# A nanobody against YsiG, position by position

One leucine on a strand of the UPF0213 protein YsiG, from Lactococcus lactis subsp. lactis, meets two loops of the starting nanobody at once. CDR2 rests against it, while CDR3 hydrogen-bonds to its backbone. All structures and binding outcomes here come from computation, and none has been measured.

Target sequence: MNQYFTYILQCSDKTLYCGYTTDLEKRLATHNSGKGAKYTKTRLPVKLLASVDFDNKNDAMSCEWWFKHKLVRKQKLSLIKNDLIKEKFIEYLELKQKKNIHLK

Starting nanobody: DVQLVESGGGLVQPGGSLRLSCAASGFTFSSYTMGWFRQAPGKEREFIGAIKRGGDSTYYAVSEKGRFTISRDNSKNTLYLQMNSLRPEDTAVYYCAALKRSTFVTVEELYDYWGQGTLVTVSS

In silico complex, binder last:
């Protein structure tokens, strides 16, 4: 069974990085070897703060985009602390769907 | 009262094996993701791996991968760490920790409960 993950890292400077992967262990190893992202390779080591699993790629990528672009730092930290990322993302999708219905 | 008590530490020769246990009480063990950490003298505490509350999924840190196996027995409220092919650099105090989440976390500050640790010394 394939799983798709939105994941959030704590960088060495305490900043957050959000990404997408199908293999959490491999992706964390890639980041910490310095071969991950431009942002993280200057902020090693990185640690896993949270992940959200999905059964399809589109939802995991949409969750990554939403987390990056629709939230400020305080909201990001609150969702991580309270383990509410998936729940709030689903809520966002439901609200977006309602708006699309009204635009028809 | 929440308690996590590690046991099974001791002196072992390089190449040897040890099985650590972590006995849990005072909380609903089966509702927690469980993790193992270690701290060598003079170093920061290091994440080893974790196991989800159902025992069906594990996550291991890159270091020492393939030599350590995490398991749990929810009927006995016990977490295990099987360590094989031990090396002198595995010498550390080993800690179990509990996390009230359904996801993996390697950041120690997010773990809710901690044991006092058990010393593993790997030396000839």
């Amino acid at each position: 069974m394939n799983q798709y993950f939105t994941y959030i890292l704590q960088c060495s400077d305490k900043t957050l990085y959000c990404g997408y992967t199908t293999d959490l262990e491999k992706r964390l190893a890639t980041h910490n070897s310095g071969k991950g992202a431009k942002y993280t390779k200057t902020r090693l080591p990185v640690k896993l703060l949270a992940s959200v699993d999905f059964d399809n790629k589109n939802d995991a990528m949409s969750c990554e985009w939403w987390f990056k672009h629709k939230l400020v730092r305080k909201q990001k930290l609150s969702l991580i602390k309270n383990d509410l990322i998936k729940e709030k993302f689903i809520e966002y999708l439901e609200l977006k769907q309602k708006k699309n219905i009204h635009l028809k | 009262d929440v308690q996590l008590v590690e046991s099974g530490g001791g002196l072992v020769q390089p190449g040897g094996s040890l099985r650590l246990s972590c006995a849990a009480s005072g909380f609903t063990f089966s509702s927690y993701t469980m993790g193992w950490f270690r701290q060598a003298p003079g170093k920061e505490r290091e994440f080893i791996g974790a196991i989800k509350r159902g025992g069906d999924s594990t996550y291991y840190a890159v270091s020492e991968k393939g030599r350590f196996t995490i398991s749990r027995d929810n009927s006995k409220n016990t977490l295990y760490l099987q360590m094989n092919s031990l090396r002198p650099e595995d010498t550390a105090v080993y800690y179990c920790a509990a996390l009230k989440r359904s996801t993996f976390v390697t950041v120690e500050e997010l773990y809710d409960y901690w044991g006092q640790g058990t010393l593993v010394t790997v030396s000839s």

Numbering runs sequentially along each chain, not by an antibody scheme, and residues are the binder's unless assigned to the target.

That leucine is target L48. Y59 in CDR2 touches it and target helix residues L24 and E25, while framework residues Y60 and V62 meet target E25 and A29. In CDR3, T106 pairs backbones with target L48, V107 lies against target K47 and L49, and R101 reaches target I80, K81 and D83. Each variant is built on the best design so far, called the working design.

## CDR3 and the target strand

K100L replaces a CDR3 lysine that has no steady target contact. In terms of predicted binding, it is neither a gain nor a loss, and it is not kept. The leucine only grazes target D83, so this position probably contributes little directly.

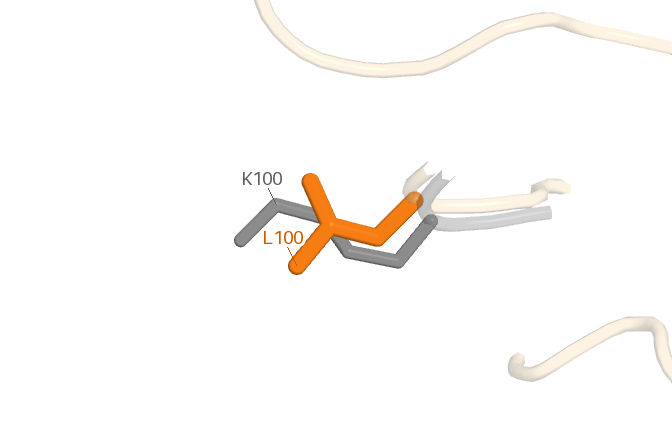
K100L, with no target residue near enough to draw; close-ups show old side chains in gray, new ones in orange and target residues in blue. Throughout, dashed lines are the polar contacts of just the one model drawn; some don't hold up in repeat predictions, and the text doesn't count them.

T103S and V105T change two residues with only glancing contacts, T103 with target S51 and D83, and V105 with target L48 and L49. According to the prediction, this variant binds slightly better, and it becomes the working design. S103 settles against target S51, and T105 hydrogen-bonds to the backbone of target L48 and L49. K52 gains a salt bridge to target D53 and S102 a backbone hydrogen bond to target D83, while T106 loses its packing against target L48. Threonine offers a hydroxyl within a valine-like shape, which plausibly suits exposed strand backbone, but neither mutation can be credited alone.

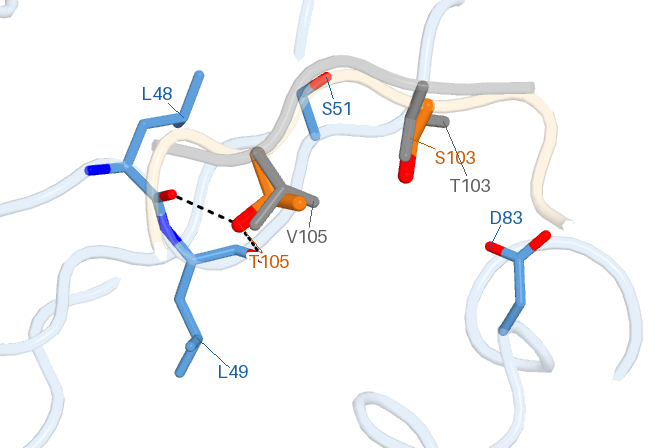
T103S and V105T with target L48, L49, S51 and D83.

S103A and T105Y replace the serine against target S51 and the threonine bonded to the strand. The resulting binder is predicted to be far weaker than the working design. No reliable bound structure emerges. Losing both small hydroxyl side chains, or crowding the strand with a ring, could be responsible.

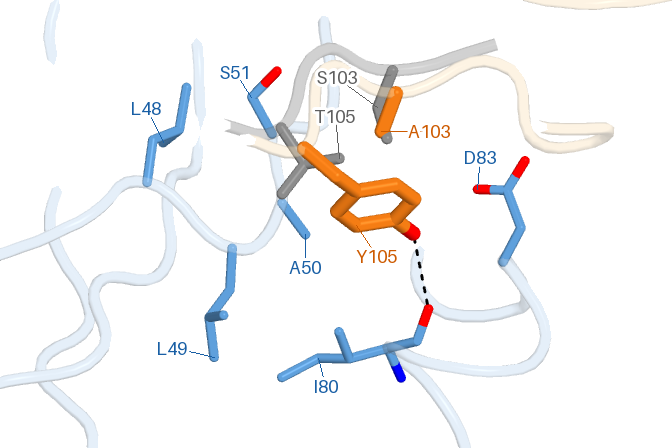
S103A and T105Y with target L48, L49, A50, S51, I80 and D83.

R101Y comes paired with F104M. R101 hydrogen-bonds to the backbone of target I80 and K81 and leans on target D83, while F104 skims target L24 and L48 through S51. Predicted binding deteriorates sharply, and both mutations are dropped. The binder cannot be placed with confidence, so there are no contacts to show which change is at fault.

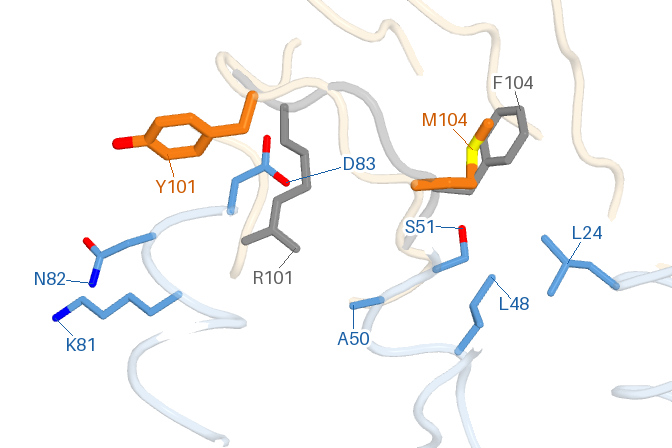
R101Y and F104M with target L24, L48, A50, S51, K81, N82 and D83.

## The helix patch and the neighboring strand

Y59R and T106W alter the tyrosine lying on target L24, E25 and L48 and the threonine bonded to the backbone of target L48. Taken together, they appear to disfavor binding strongly in the model. R59 touches target F5 and L24 and forms a salt bridge with target E25, while W106 keeps the backbone pairing and touches target L28 and L48. However, position 59 leaves target L48, Y60 loses its hydrogen bond to target E25, and S103 leaves target S51. The larger side chains may shift the binder in a way that new contacts cannot repay.

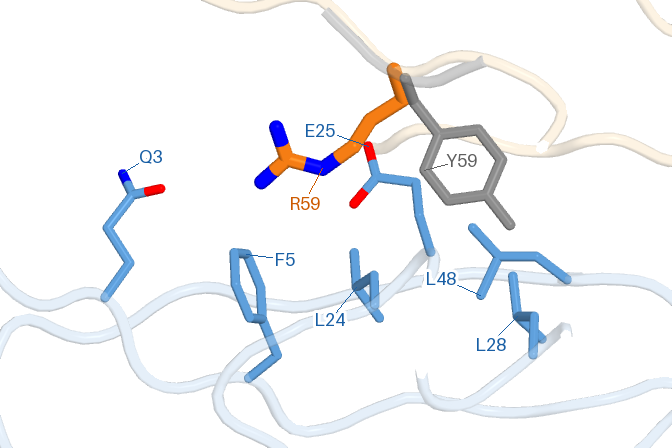
Y59R with target Q3, F5, L24, E25, L28 and L48.

S103T and F104Y add a methyl to the serine on target S51 and a hydroxyl to the ring skimming target L24 and the strand. Binding-wise, the variant is predicted to be about unchanged, so the working design stands. Both positions keep their contacts, suggesting room for small additions. Elsewhere, T106 regains its packing on target L48, while the K52 and S102 links to target D53 and D83 lapse.

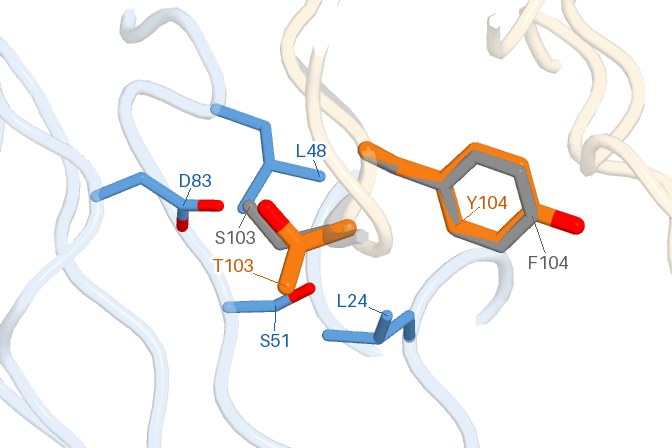
S103T and F104Y with target L24, L48, S51 and D83.

Y59M swaps the ring on target L24, E25 and L48 for a flexible, nonpolar chain. In terms of predicted binding, it is a slight improvement, and it is carried forward. M59 covers the same residues, and T106 again rests on target L48. Methionine probably adapts well to the two leucines, so an aromatic ring seems dispensable here.

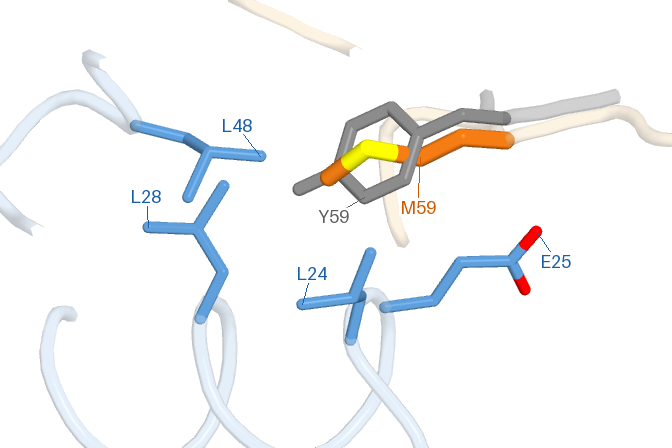
Y59M with target L24, E25, L28 and L48.

M59H and T106Y replace that methionine and the threonine that both touches and bonds to target L48. According to the prediction, this variant binds far worse than the working design. The model finds no trustworthy arrangement. Histidine may be too polar for the leucines, or tyrosine too bulky beside the strand.

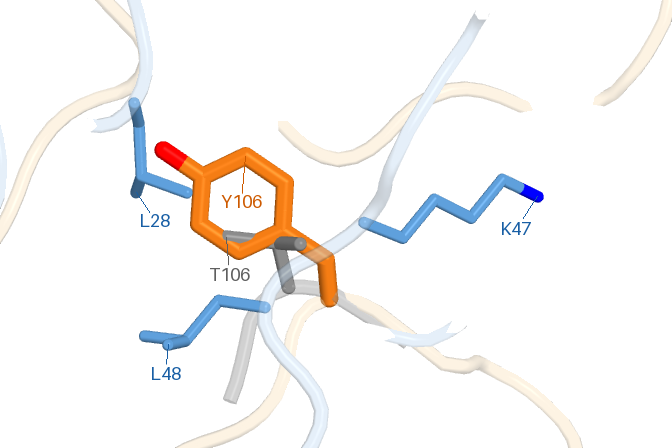
T106Y with target L28, K47 and L48.

M59N and F104Q put amides in place of two hydrophobic residues near target L24 and L48, the first in close contact and the second only brushing them. This binder is predicted to be much weaker and is discarded. It has no dependable pose. One possible reason is that amides give up favorable contacts with water when buried against leucines.

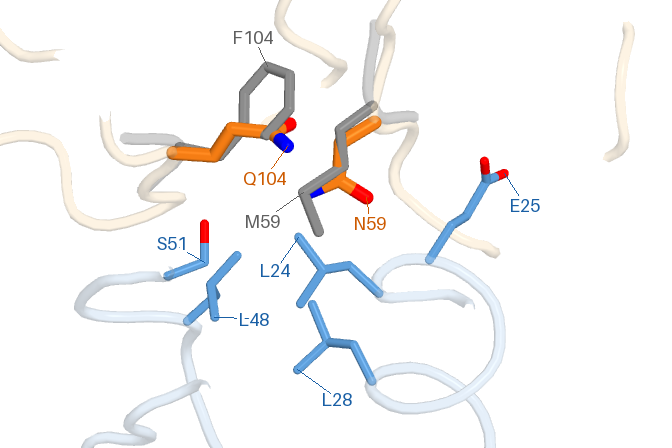
M59N and F104Q with target L24, E25, L28, L48 and S51.

## Both flanks of the strand

R101L and S102Q change the arginine bonded to the backbone of target I80 and K81 and the serine whose backbone bonds to target D83. Computed binding deteriorates relative to the working design. L101 touches only target D83, and Q102 keeps the backbone bond. S103 gains contact with target A50, and F104 a backbone bond to target S51. The arginine's bonds are gone, but the cost could instead lie in the shape of leucine or in the glutamine.

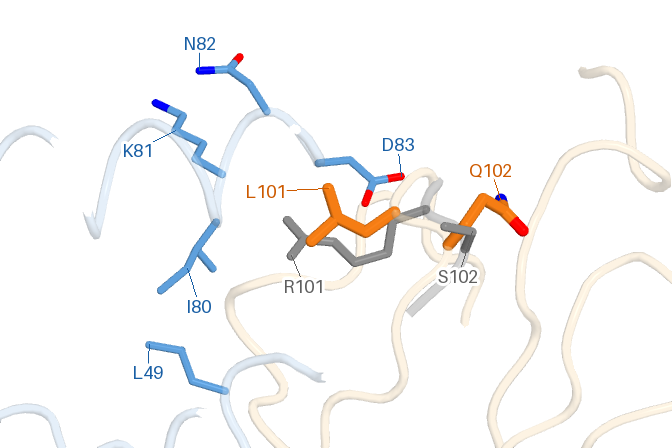
R101L and S102Q with target L49, I80, K81, N82 and D83.

M59I puts a branched side chain where methionine covers target L24, E25 and L48. Taken on its own, it appears binding-neutral in the model, and methionine stays. I59 retains target L24 and E25 but not L48, while the F104 backbone bonds to target S51. Nonpolar character may matter more here than exact shape.

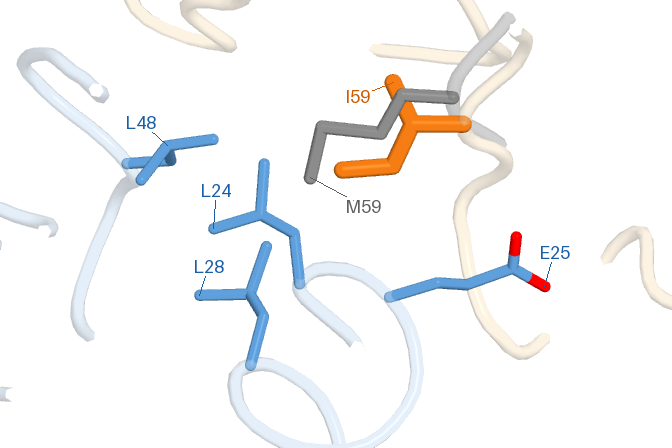
M59I with target L24, E25, L28 and L48.

M59Y and T106E restore tyrosine on the same patch and replace the threonine on target L48 with an acid. Binding-wise, the variant is predicted to be improved, and it becomes the working design. Y59 resumes its contacts, and E106 keeps the hydrogen bonds and packing with target L48 while also reaching target K47. S103 loses its packing on target S51.

This variant differs from the earlier Y59 working design only by T106E, so the glutamate likely supplies the gain. Its negative charge may suit the target lysine, although no salt bridge is modelled.

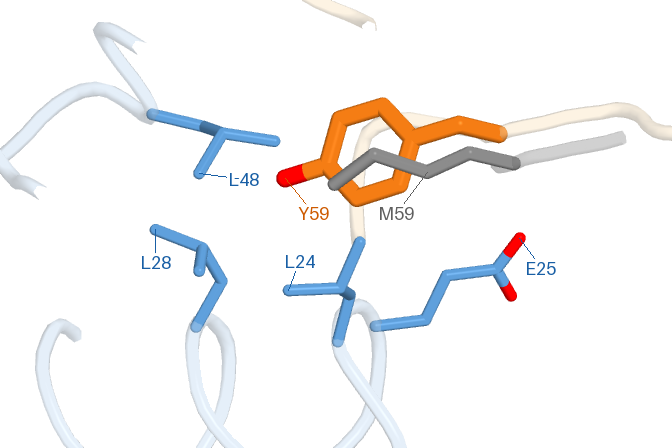
M59Y with target L24, E25, L28 and L48.

## The target loop and the binder's periphery

R101I removes the arginine that bonds to the backbone of target I80 and K81 and touches target D83. In terms of predicted binding, it is neither a gain nor a loss, and arginine stays. I101 lies against target K81 and D83, K52 and K65 form salt bridges with target D53 and E25, and S102 bonds to target D83. The arginine's hydrogen bonds therefore seem replaceable.

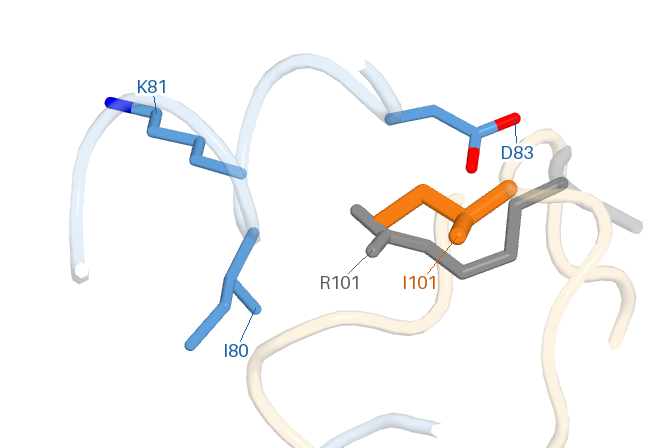
R101I with target I80, K81 and D83.

M34S shrinks a CDR1 residue with no lasting target contact. According to the prediction, the variant binds about as well as the working design, and it is not adopted. S34 also stays clear of the target, which probably explains the result. The same K52 and K65 salt bridges appear, and R101 shifts its bonding to the backbone of target N82.

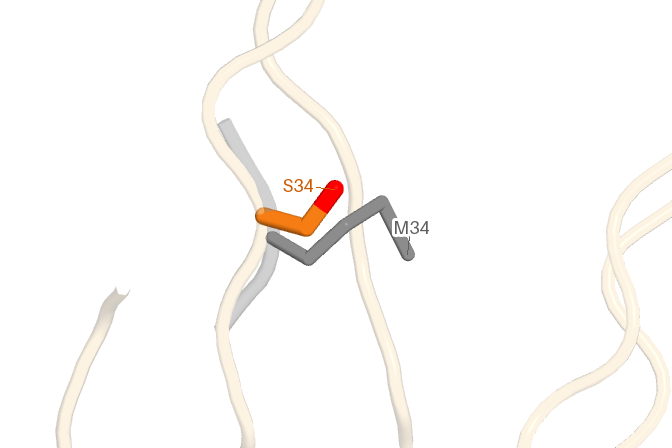
M34S, with no target residue near enough to draw.

R101Y and S102R replace the arginine on target I80, K81 and D83 and a serine that now only brushes target D83. This binder is predicted to be comparable to the working design, which is retained. Y101 bonds to the same backbone positions, R102 adds hydrogen bonds and a salt bridge to target D83, and K52 and S103 engage target D53 and S51. The added contacts do not explain the flat outcome. Still, tyrosine fits at 101 here, casting suspicion on F104M in the earlier pair.

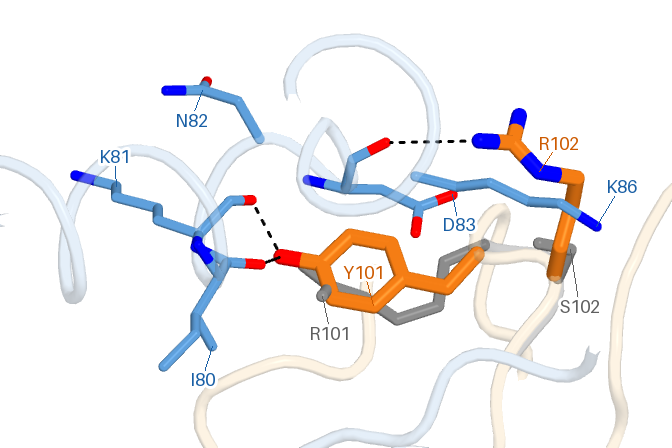
R101Y and S102R with target I80, K81, N82, D83 and K86.

## The whole interface

The best design carries T103S, V105T and T106E. It is predicted to bind far better than the starting nanobody, with a confidently modelled interface.

Final sequence: DVQLVESGGGLVQPGGSLRLSCAASGFTFSSYTMGWFRQAPGKEREFIGAIKRGGDSTYYAVSEKGRFTISRDNSKNTLYLQMNSLRPEDTAVYYCAALKRSSFTEVEELYDYWGQGTLVTVSS

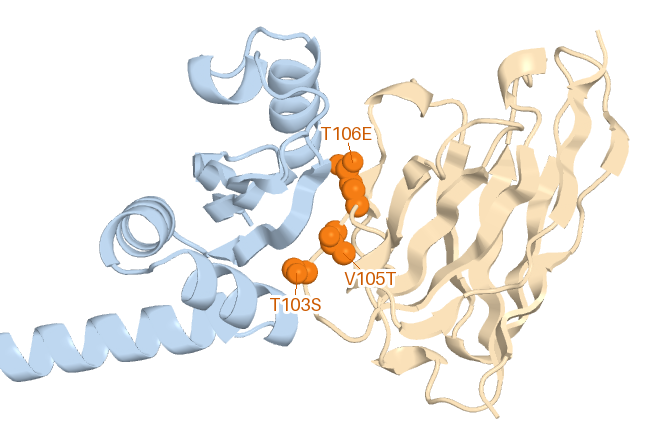
The final complex, with the target pale blue, the binder pale orange and side chains that differ from the start as orange spheres.

The predictions favor a binder that follows the backbone of target L48 and L49, with a small hydrogen-bonding threonine at 105, glutamate at 106 beside target K47, and V107 alongside. They favor serine or threonine at 103 and an aromatic ring at 104. Position 59 suits tyrosine, methionine or isoleucine against the target helix, supported by Y60 and V62. Position 101 accepts several side chains, and extra salt bridges around the rim bring no clear predicted gain.

The changes to avoid, all seen only in pairs, are arginine, histidine or asparagine at 59, large rings at 105 or 106, loss of the ring at 104, and leucine at 101 with glutamine at 102.